# Mutations in a nanobody designed against a CMP/dCMP-type deaminase

The target is a CMP/dCMP-type deaminase domain-containing protein from the Terrabacteria group.

Target sequence: MCGTVGAAIETATGDVFVGVCVDTASSLGFCAEHSAAAAMLTAGQSEIVRMVAVDRHGAVLAPCGRCREFIIQLDEANVDTLVMTDLDSSIALRELLPFR

Starting nanobody, numbered sequentially along the chain: QVQLVESGGGSVQAGGSLRLSCAASGNTDSIFLMGWFRQGPGKEREGVASIIVAAGLPYYTDSVKGRFTISQDNAKNTIYLQMNSLKPEDTAMYFCAGLAAGGGSWDSAKDYNYWGRGTQVTVSS

Structure prediction before any mutation:
């Protein structure tokens, strides 16, 4: 069921990396955000200014908690990453973290 | 399999406009990103514009921002490139491409899975 969710990540240099989810019958897949971030990391970048994930119908999806933590651990600046909540709105990733 | 078919290329004087179309057919539900690449004489293929198909989110290379607009008609599985204020340096073979698996950079040709045969755009001064 790959390709049911995709993601795009814009870096501090203005580059845009994209990825599709990997989904397997044994639940060995990973989120589209991981795919896009892996492409970014392979290119030697880690600072993300904006990101979006969408389903196959174009609805904007919030990242799950696992993806939020993963993105933050890539670069300390990523607490300020703007995560799109719909096509016209975004919120800083720090605002999606649970309170201690 | 996915097939991509471009149309709308041609010759125009500098300052003119053209609209390219790319119709996708086959197993198109898997396509996440569609876009346009171009290759001029003696140059490498470069990304021009792309769009997240279902959501309509576009990306552009800097040299075409403000002049080119990518758009989509999901009912027809078709994307368009409206090219305004054309310059001689826009002369190239324009290719439609689709990304359905994997990942990479929006403007990196090697990361796209499906390709059309191209349509020639020639801008004369």
């Amino acid at each position: 069921m790959c390709g049911t969710v995709g993601a795009a990540i814009e870096t501090a240099t203005g580059d845009v990396f994209v990825g599709v989810c990997v989904d397997t019958a044994s639940s060995l897949g990973f989120c589209a955000e991981h795919s896009a971030a892996a492409a970014m990391l392979t290119a030697g970048q880690s600072e993300i200014v904006r990101m979006v994930a969408v389903d196959r119908h174009g609805a904007v999806l919030a990242p799950c908690g696992r993806c939020r933590e993963f993105i933050i651990q890539l670069d300390e600046a990523n607490v300020d990453t703007l995560v799109m909540t719909d096509l016209d709105s975004s919120i800083a990733l720090r605002e999606l973290l649970p309170f201690r | 399999q996915v097939q991509l078919v471009e149309s709308g290329g041609g010759s125009v004087q500098a300052g003119g406009s053209l609209r390219l179309s790319c119709a996708a057919s086959g197993n198109t539900d898997s396509i996440f990103l569609m876009g346009w690449f171009r290759q001029g004489p003696g140059k490498e293929r470069e990304g021009v514009a792309s769009i997240i198909v279902a959501a309509g989110l576009p990306y552009y290379t800097d040299s075409v921002k403000g002049r080119f607009t990518i758009s989509q008609d999901n009912a027809k599985n078709t994307i368009y490139l409206q090219m305004n204020s054309l310059k001689p340096e826009d002369t190239a073979m324009y290719f439609c491409a689709g990304l359905a698996a994997g990942g990479g950079s929006w403007d990196s040709a090697k990361d796209y899975n499906y390709w059309g045969r191209g349509t020639q755009v020639t801008v004369s001064s």

All structures and binding outcomes described here are computed, and none has been measured.

## L57N + A100F

In the nanobody, Leu57 of CDR2 rests on the target's Val52, Met84 and Leu87, while Ala100 of CDR3 grazes target Val20. The mutant is expected to be a much weaker binder than its parent, the starting design, and cannot be placed reliably on the target. Asparagine probably suits this hydrophobic patch poorly, though the added phenylalanine may also contribute.

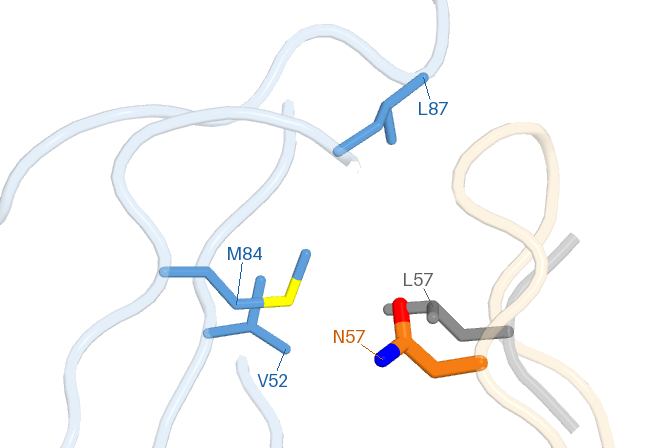
L57N beside target Val52, Met84 and Leu87, with the old side chain gray, the new one orange and target residues blue. In every panel, a dashed line is a polar contact in that particular model; only those that persist from model to model count as bonds in the text.

## L99F + G104S

Both mutations fall in CDR3, where Leu99 brushes target Val18 and Val20, and Gly104 forms a backbone hydrogen bond with Val18. The pair is predicted to be tolerated without gain, so the parent stays. Phe99 lies more fully against both valines, and Ser104 preserves the bond, suggesting room for a small side chain.

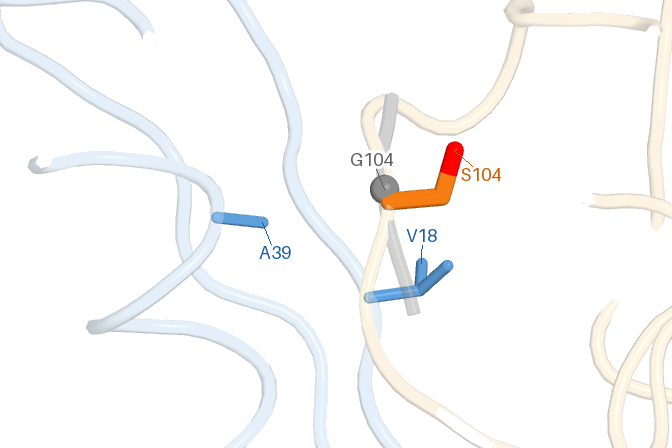
G104S with target Val18 and Ala39.

## L99F + G103S

The Leu99 mutation is now paired with one at Gly103, which lies just within reach of target Val18, Gly19 and Ala39. This mutant comes out ahead in the prediction and becomes the parent. Phe99 covers both valines and Ser103 meets Ser35 in a target helix, although binder Ser105 leaves target Phe17. Since L99F also appears in the preceding neutral mutant, the gain may depend on Ser103 or on the combination.

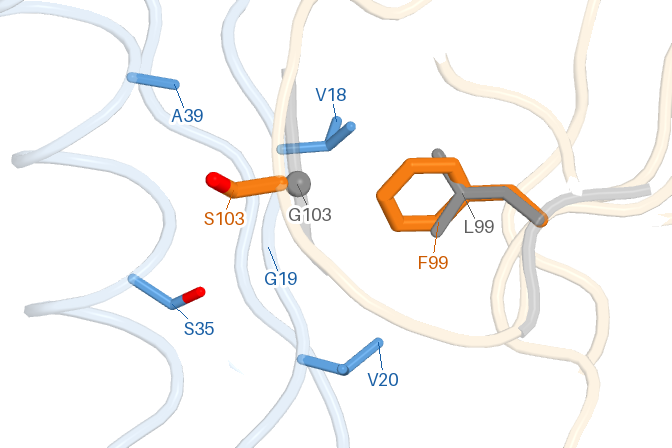
G103S and L99F with target Val18, Gly19, Val20, Ser35 and Ala39.

## L57N + G104R

Leu57 sits on the target's hydrophobic Val52, Met84 and Leu87, and Gly104 bonds to the backbone of target Val18. The calculation strongly disfavors the mutant and finds no dependable binding mode. Lost hydrophobic contact and crowding by arginine are both plausible causes.

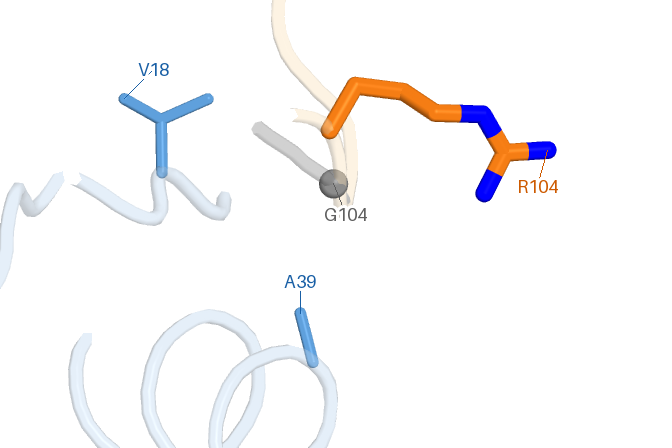
G104R with target Val18 and Ala39.

## F99D + G102L

Phe99 covers target Val18 and Val20, and Gly102 pairs with the backbone of Val20. Together, these mutations are predicted to be highly damaging. Leu102 keeps the hydrogen bond and adds contact with target Val20 and Val22, but Asp99 only skims Val18, and binder Phe32 loses Val20. Placing a carboxylate beside the valines probably costs more than the leucine returns.

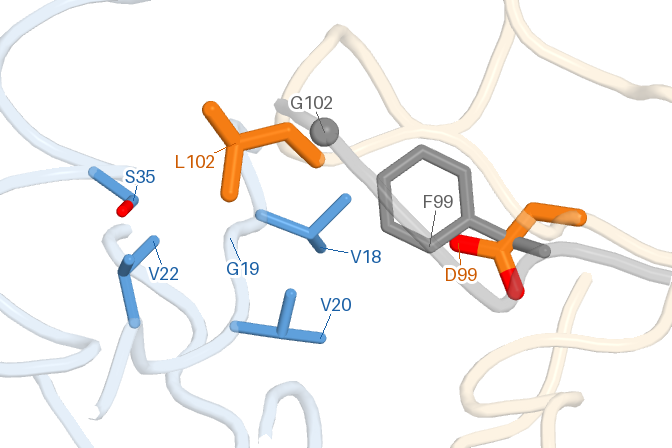
G102L and F99D with target Val18, Gly19, Val20, Val22 and Ser35.

## A54F + G104P

Ala54 in CDR2 lightly touches the target's Asp55 to Gly58 stretch, and Gly104 supplies a backbone bond to target Val18. The mutant falls far behind in the prediction, with no trustworthy placement. Proline is the likelier cause, since it lacks an amide hydrogen and restricts the backbone, but its effect is not isolated.

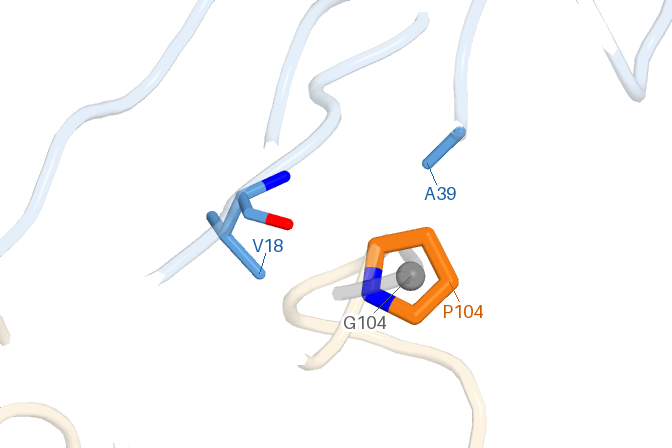
G104P overlaid on the parent's pose, with target Val18 and Ala39.

## A54L + W106T

Ala54 skirts the same target stretch, while Trp106 in CDR3 both leans on target Val16 and hydrogen-bonds to its backbone. Predicted binding is essentially unchanged, and the parent is retained. Leu54 remains peripheral, and Thr106 keeps both interactions, so the large indole appears dispensable. Binder Ser105 gains contacts with target Val16 and Phe17, and Tyr59 with Ala8, while Phe99 loses Val20.

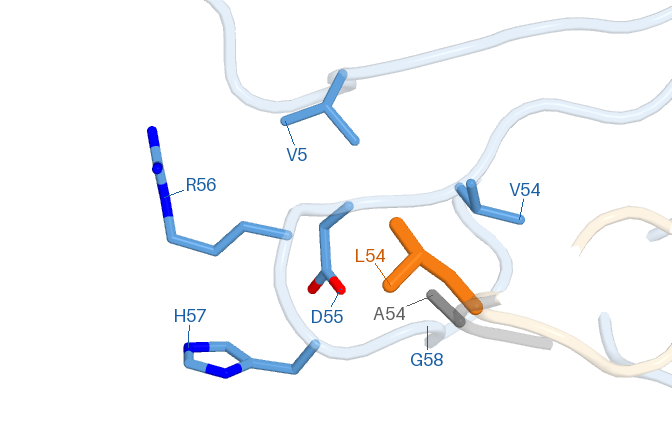
A54L with target Asp55, Arg56, His57 and Gly58.

## F32I + S103Y

Phe32 in CDR1 spans target Gly6, Ala7, Val18, Val20 and Val54, and Ser103 touches target Ser35. A much weaker binder is expected. Ile32 retains only Gly6 and Val20, apparently covering the strands less well than a flat ring. Tyr103 reaches Ala39 as well as Ser35, but its bulk may be a further liability.

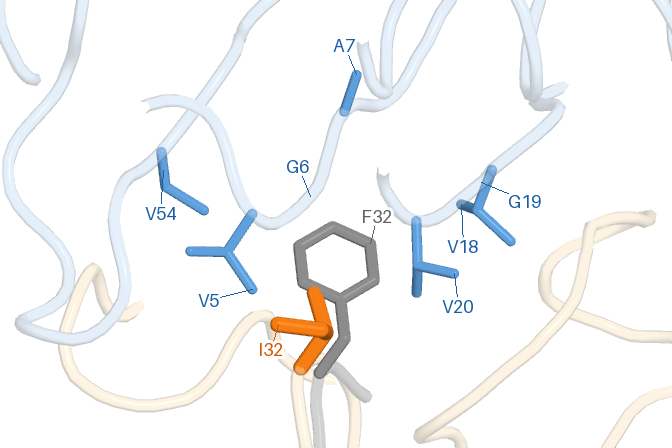
F32I with target Gly6, Ala7, Val18, Val20 and Val54.

## Y59R + F99Y

Tyr59 in CDR2 lies against target Val16, and Phe99 against target Val18 and Val20. These mutations are heavily disfavored by the calculation, which leaves the binding geometry unresolved. Each brings polarity to a valine surface, as a charge or a hydroxyl, and either could be responsible.

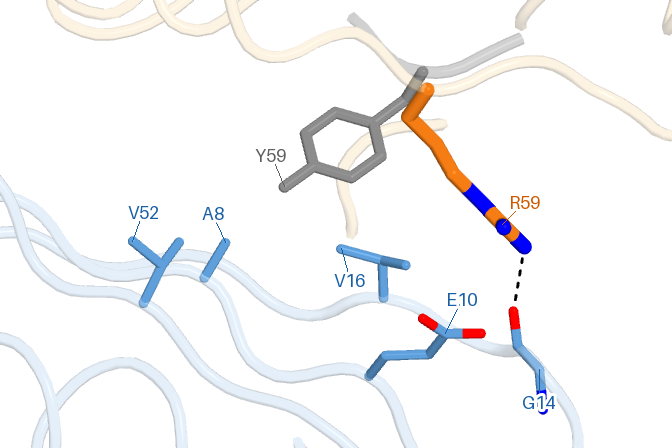
Y59R with target Ala8, Glu10, Val16 and Val52.

## S103Y + G104N

Ser103 contacts the target helix at Ser35, and its neighbor Gly104 bonds to the target strand at Val18. The mutant comes out well behind its parent in the prediction. Yet Asn104 keeps the bond, and Tyr103 extends across Ser35, Ala38 and Ala39. The contacts do not explain the loss, though larger residues may strain the loop between helix and strand.

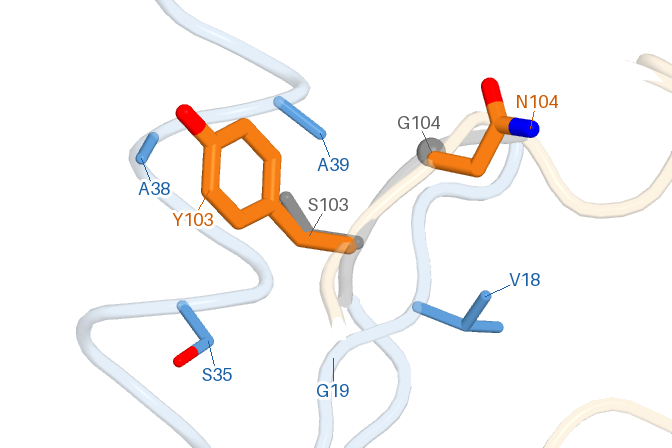
S103Y and G104N with target Val18, Gly19, Ser35, Ala38 and Ala39.

## F99R + A101E

Phe99 rests on target Val18 and Val20, and Ala101 makes glancing contact with Val20. The pair is predicted to be severely damaging, and no credible complex emerges. Both mutations put charge near nonpolar side chains, where shedding water would probably go uncompensated.

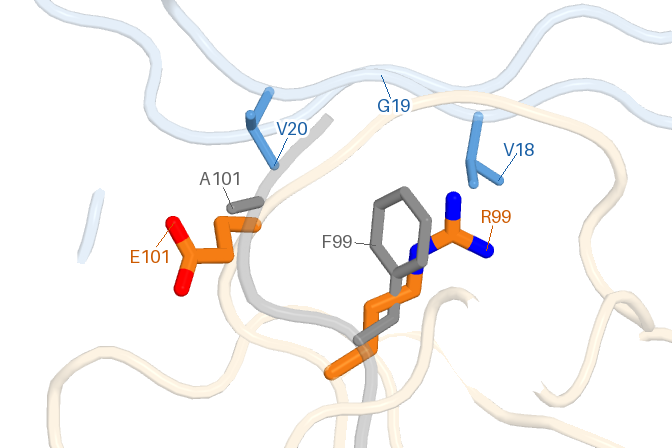
F99R and A101E with target Val18, Gly19 and Val20.

## A54Y + L57V

Within CDR2, Ala54 borders target Asp55 to Gly58, and Leu57 contacts target Val52, Met84 and Leu87. The calculation neither favors nor disfavors the mutant, which is not carried forward. Tyr54 settles against target His57 and Gly58, and binder Phe99 gains Gly19, while the shorter Val57 keeps only Met84. Gains and losses may cancel, with valine preserving the hydrophobic character of its site.

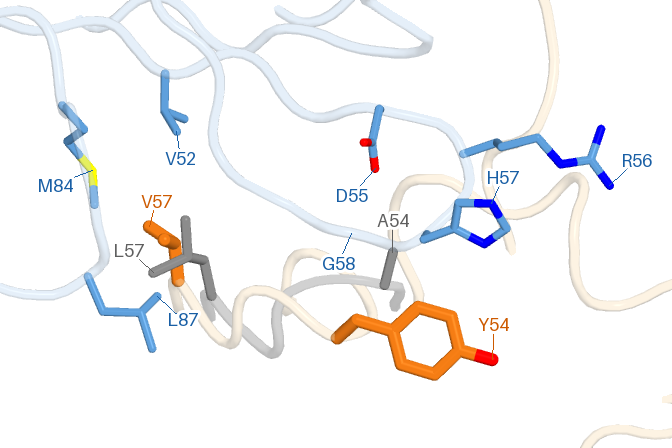
A54Y and L57V with target Val52, His57, Gly58, Met84 and Leu87.

## A101H + G104V

Ala101 grazes target Val20, and Gly104 pairs with the backbone of target Val18. This mutant is expected to bind far more weakly. His101 still only grazes Val20 and Val104 retains the bond, so the contacts offer little explanation. A branched side chain may be hard to accommodate at 104, where serine is tolerated.

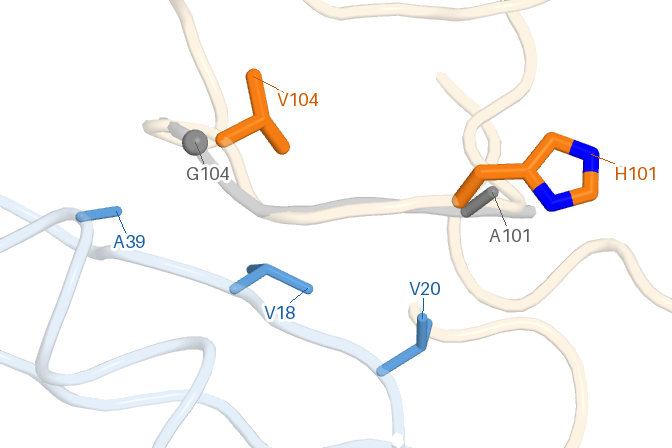
G104V and A101H with target Val18, Val20 and Ala39.

## F32Y + F99V

Phe32 and Phe99 both contact target Val18 and Val20, with Phe32 also reaching Gly6, Ala7 and Val54. The prediction puts the mutant far behind and gives it no reliable orientation. Tyrosine may bury an unpaired hydroxyl, and valine may be too short to replace a ring.

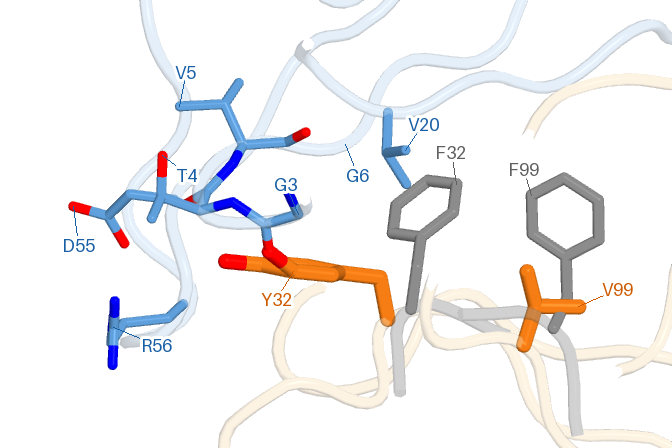
F32Y and F99V with target Val5, Gly6, Val20, Asp55 and Arg56.

## F32M + G102A

Phe32 bridges the target strands from Gly6 and Ala7 to Val18, Val20 and Val54, while Gly102 bonds to the backbone of Val20. The calculation disfavors this pair by a wide margin. Ala102 keeps its bond, and Met32 touches Gly6, Ala7, Val18 and Gly19, but loses Val20 and Val54. Binder Phe99 also leaves Val20, so thinner hydrophobic coverage is a plausible cause.

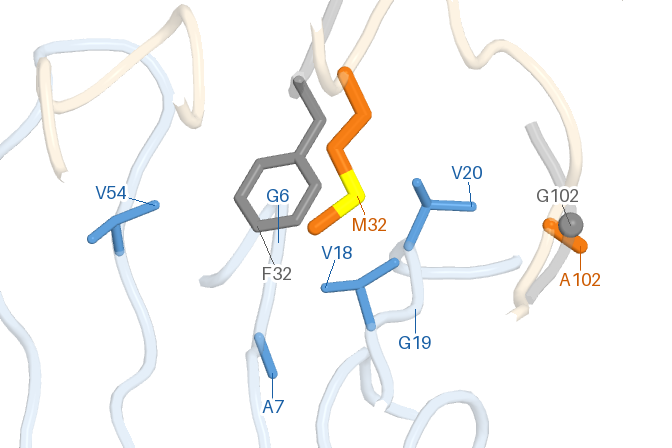
F32M and G102A with target Gly6, Ala7, Val18, Gly19, Val20 and Val54.

## A54K + W106I

Ala54 has only marginal contact with target Asp55 to Gly58, and Trp106 engages target Val16 through both backbone and side chain. The mutant is expected to be a stronger binder and replaces the parent. Lys54 hydrogen-bonds to the backbone of target Arg56 and lies against His57, probably helped by its length and terminal amine. Ile106 keeps the Val16 interactions and adds Val18. Binder Ile52, Ala55 and Ser105 also gain contact with target Val54, Gly58 and Phe17, respectively. Either mutation may account for the advance.

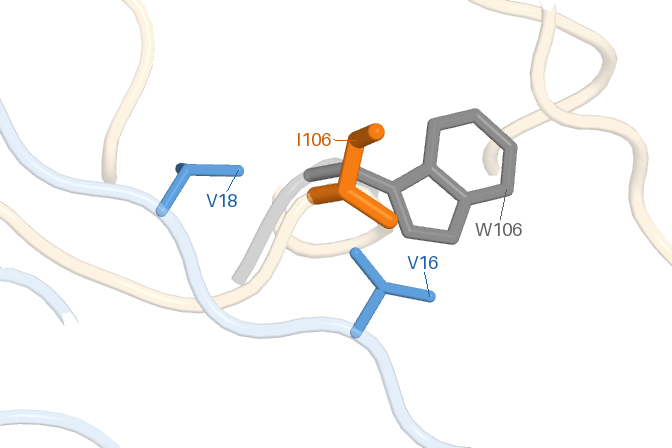
W106I with target Val16 and Val18.

## A55F + I106F

Ala55 in CDR2 touches only target Gly58, while Ile106 contacts target Val16 and Val18 and bonds to the Val16 backbone. The pair is predicted to be advantageous, and the mutant becomes the parent. Phe55 reaches target Val52, Val54, Gly58, Val60, Met84, Asp86 and Leu87, as binder Ile52 and Leu57 give up Val54 and Val52, respectively. Phe106 keeps the Val16 interactions but loses Val18. Binder Tyr59 gains target Ala8, and Ser105 bonds to the Val16 backbone. Filling the largely hydrophobic site around Phe55 is the likeliest benefit, although it is not tested alone.

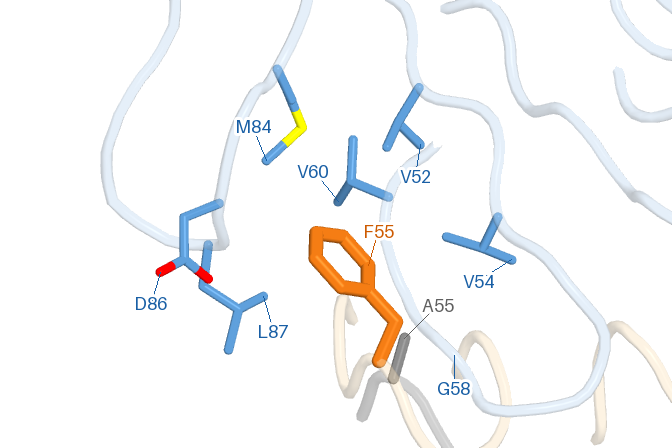
A55F with target Val52, Val54, Gly58, Val60, Met84, Asp86 and Leu87.

## L57E + A100L

Leu57 now rests on target Met84 and Leu87, and Ala100 remains at the edge of target Val20. A far weaker binder is expected, with no convincing docked arrangement. Glutamate, like asparagine, probably mismatches the hydrophobic patch, though enlarging residue 100 may also hurt.

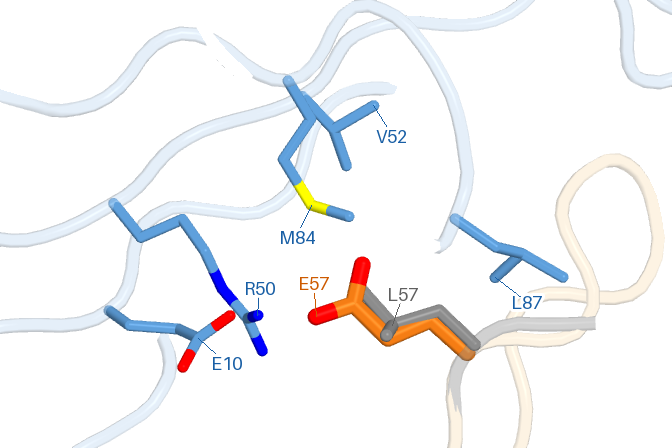
L57E overlaid on the parent's pose, with target Glu10, Arg50, Val52, Met84 and Leu87.

## S103E + S105N

Ser103 sits against target Ser35, and Ser105 hydrogen-bonds to the backbone of target Val16. These mutations are predicted to be very damaging, leaving the nanobody's position uncertain. Glutamate may be too large or too charged for the space beside the helix, and asparagine may disturb the bond to Val16.

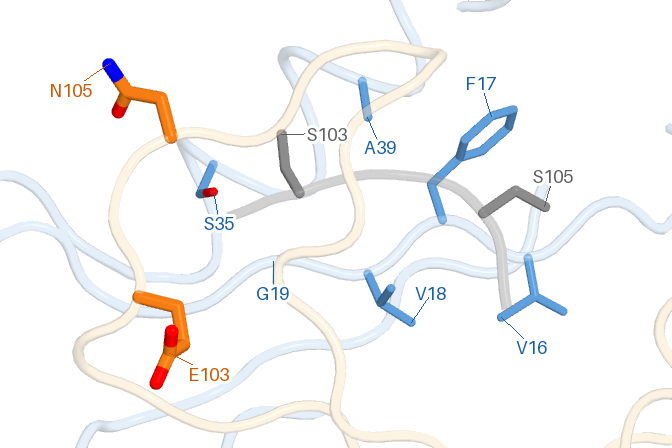
S103E and S105N overlaid on the parent's pose, with target Val16, Phe17, Val18, Ser35 and Ala39.

## The resulting design and the target's preferences

The best design carries A54K + A55F + L99F + G103S + W106F. It comes out far ahead of the starting nanobody in the prediction, and its interface is modelled with confidence, including a salt bridge from binder Asp29 to target Arg56.

Its sequence is: QVQLVESGGGSVQAGGSLRLSCAASGNTDSIFLMGWFRQGPGKEREGVASIIVKFGLPYYTDSVKGRFTISQDNAKNTIYLQMNSLKPEDTAMYFCAGFAAGSGSFDSAKDYNYWGRGTQVTVSS

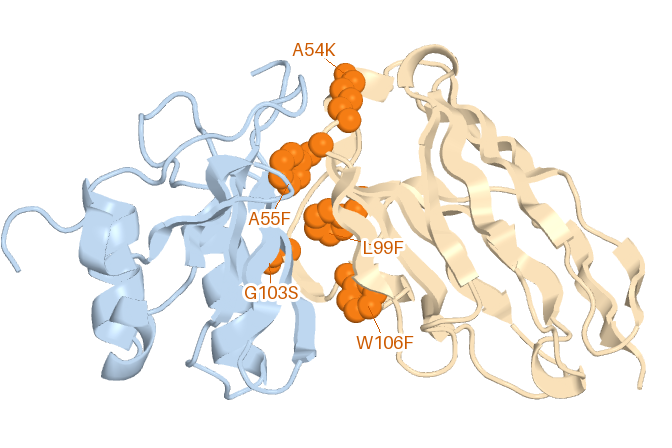
The whole final complex, with the target pale blue, the binder pale orange and side chains that differ from the start as orange spheres.

The predictions favor a CDR3 that runs along the target strand, with the backbones of binder residues 102, 104 and 106 bonded to target Val20, Val18 and Val16. Small residues suit this stretch: glycine at 102, serine at 103 and 105, and glycine or serine at 104. Position 106 is more permissive, holding its bond with tryptophan, threonine, isoleucine or phenylalanine.

Around this pairing, the calculation favors hydrophobic coverage. Binder Phe32 and Phe99, joined by Leu33, cover the surface around target Val18, and Tyr59 lies over Ala8, Glu10 and Val16. Phe55 fills the site around target Val52, Val54 and Val60, sharing Met84 and Leu87 with Leu57. At the rim, Lys54 offers a hydrogen bond to the target's Arg56 backbone.

Because every mutant carries paired mutations, individual penalties remain inferences. The predictions nonetheless argue against polar or charged residues at binder positions 57 and 99, replacing Phe32 or Tyr59, enlarging residues 100 to 103, and placing proline or anything larger than serine at 104.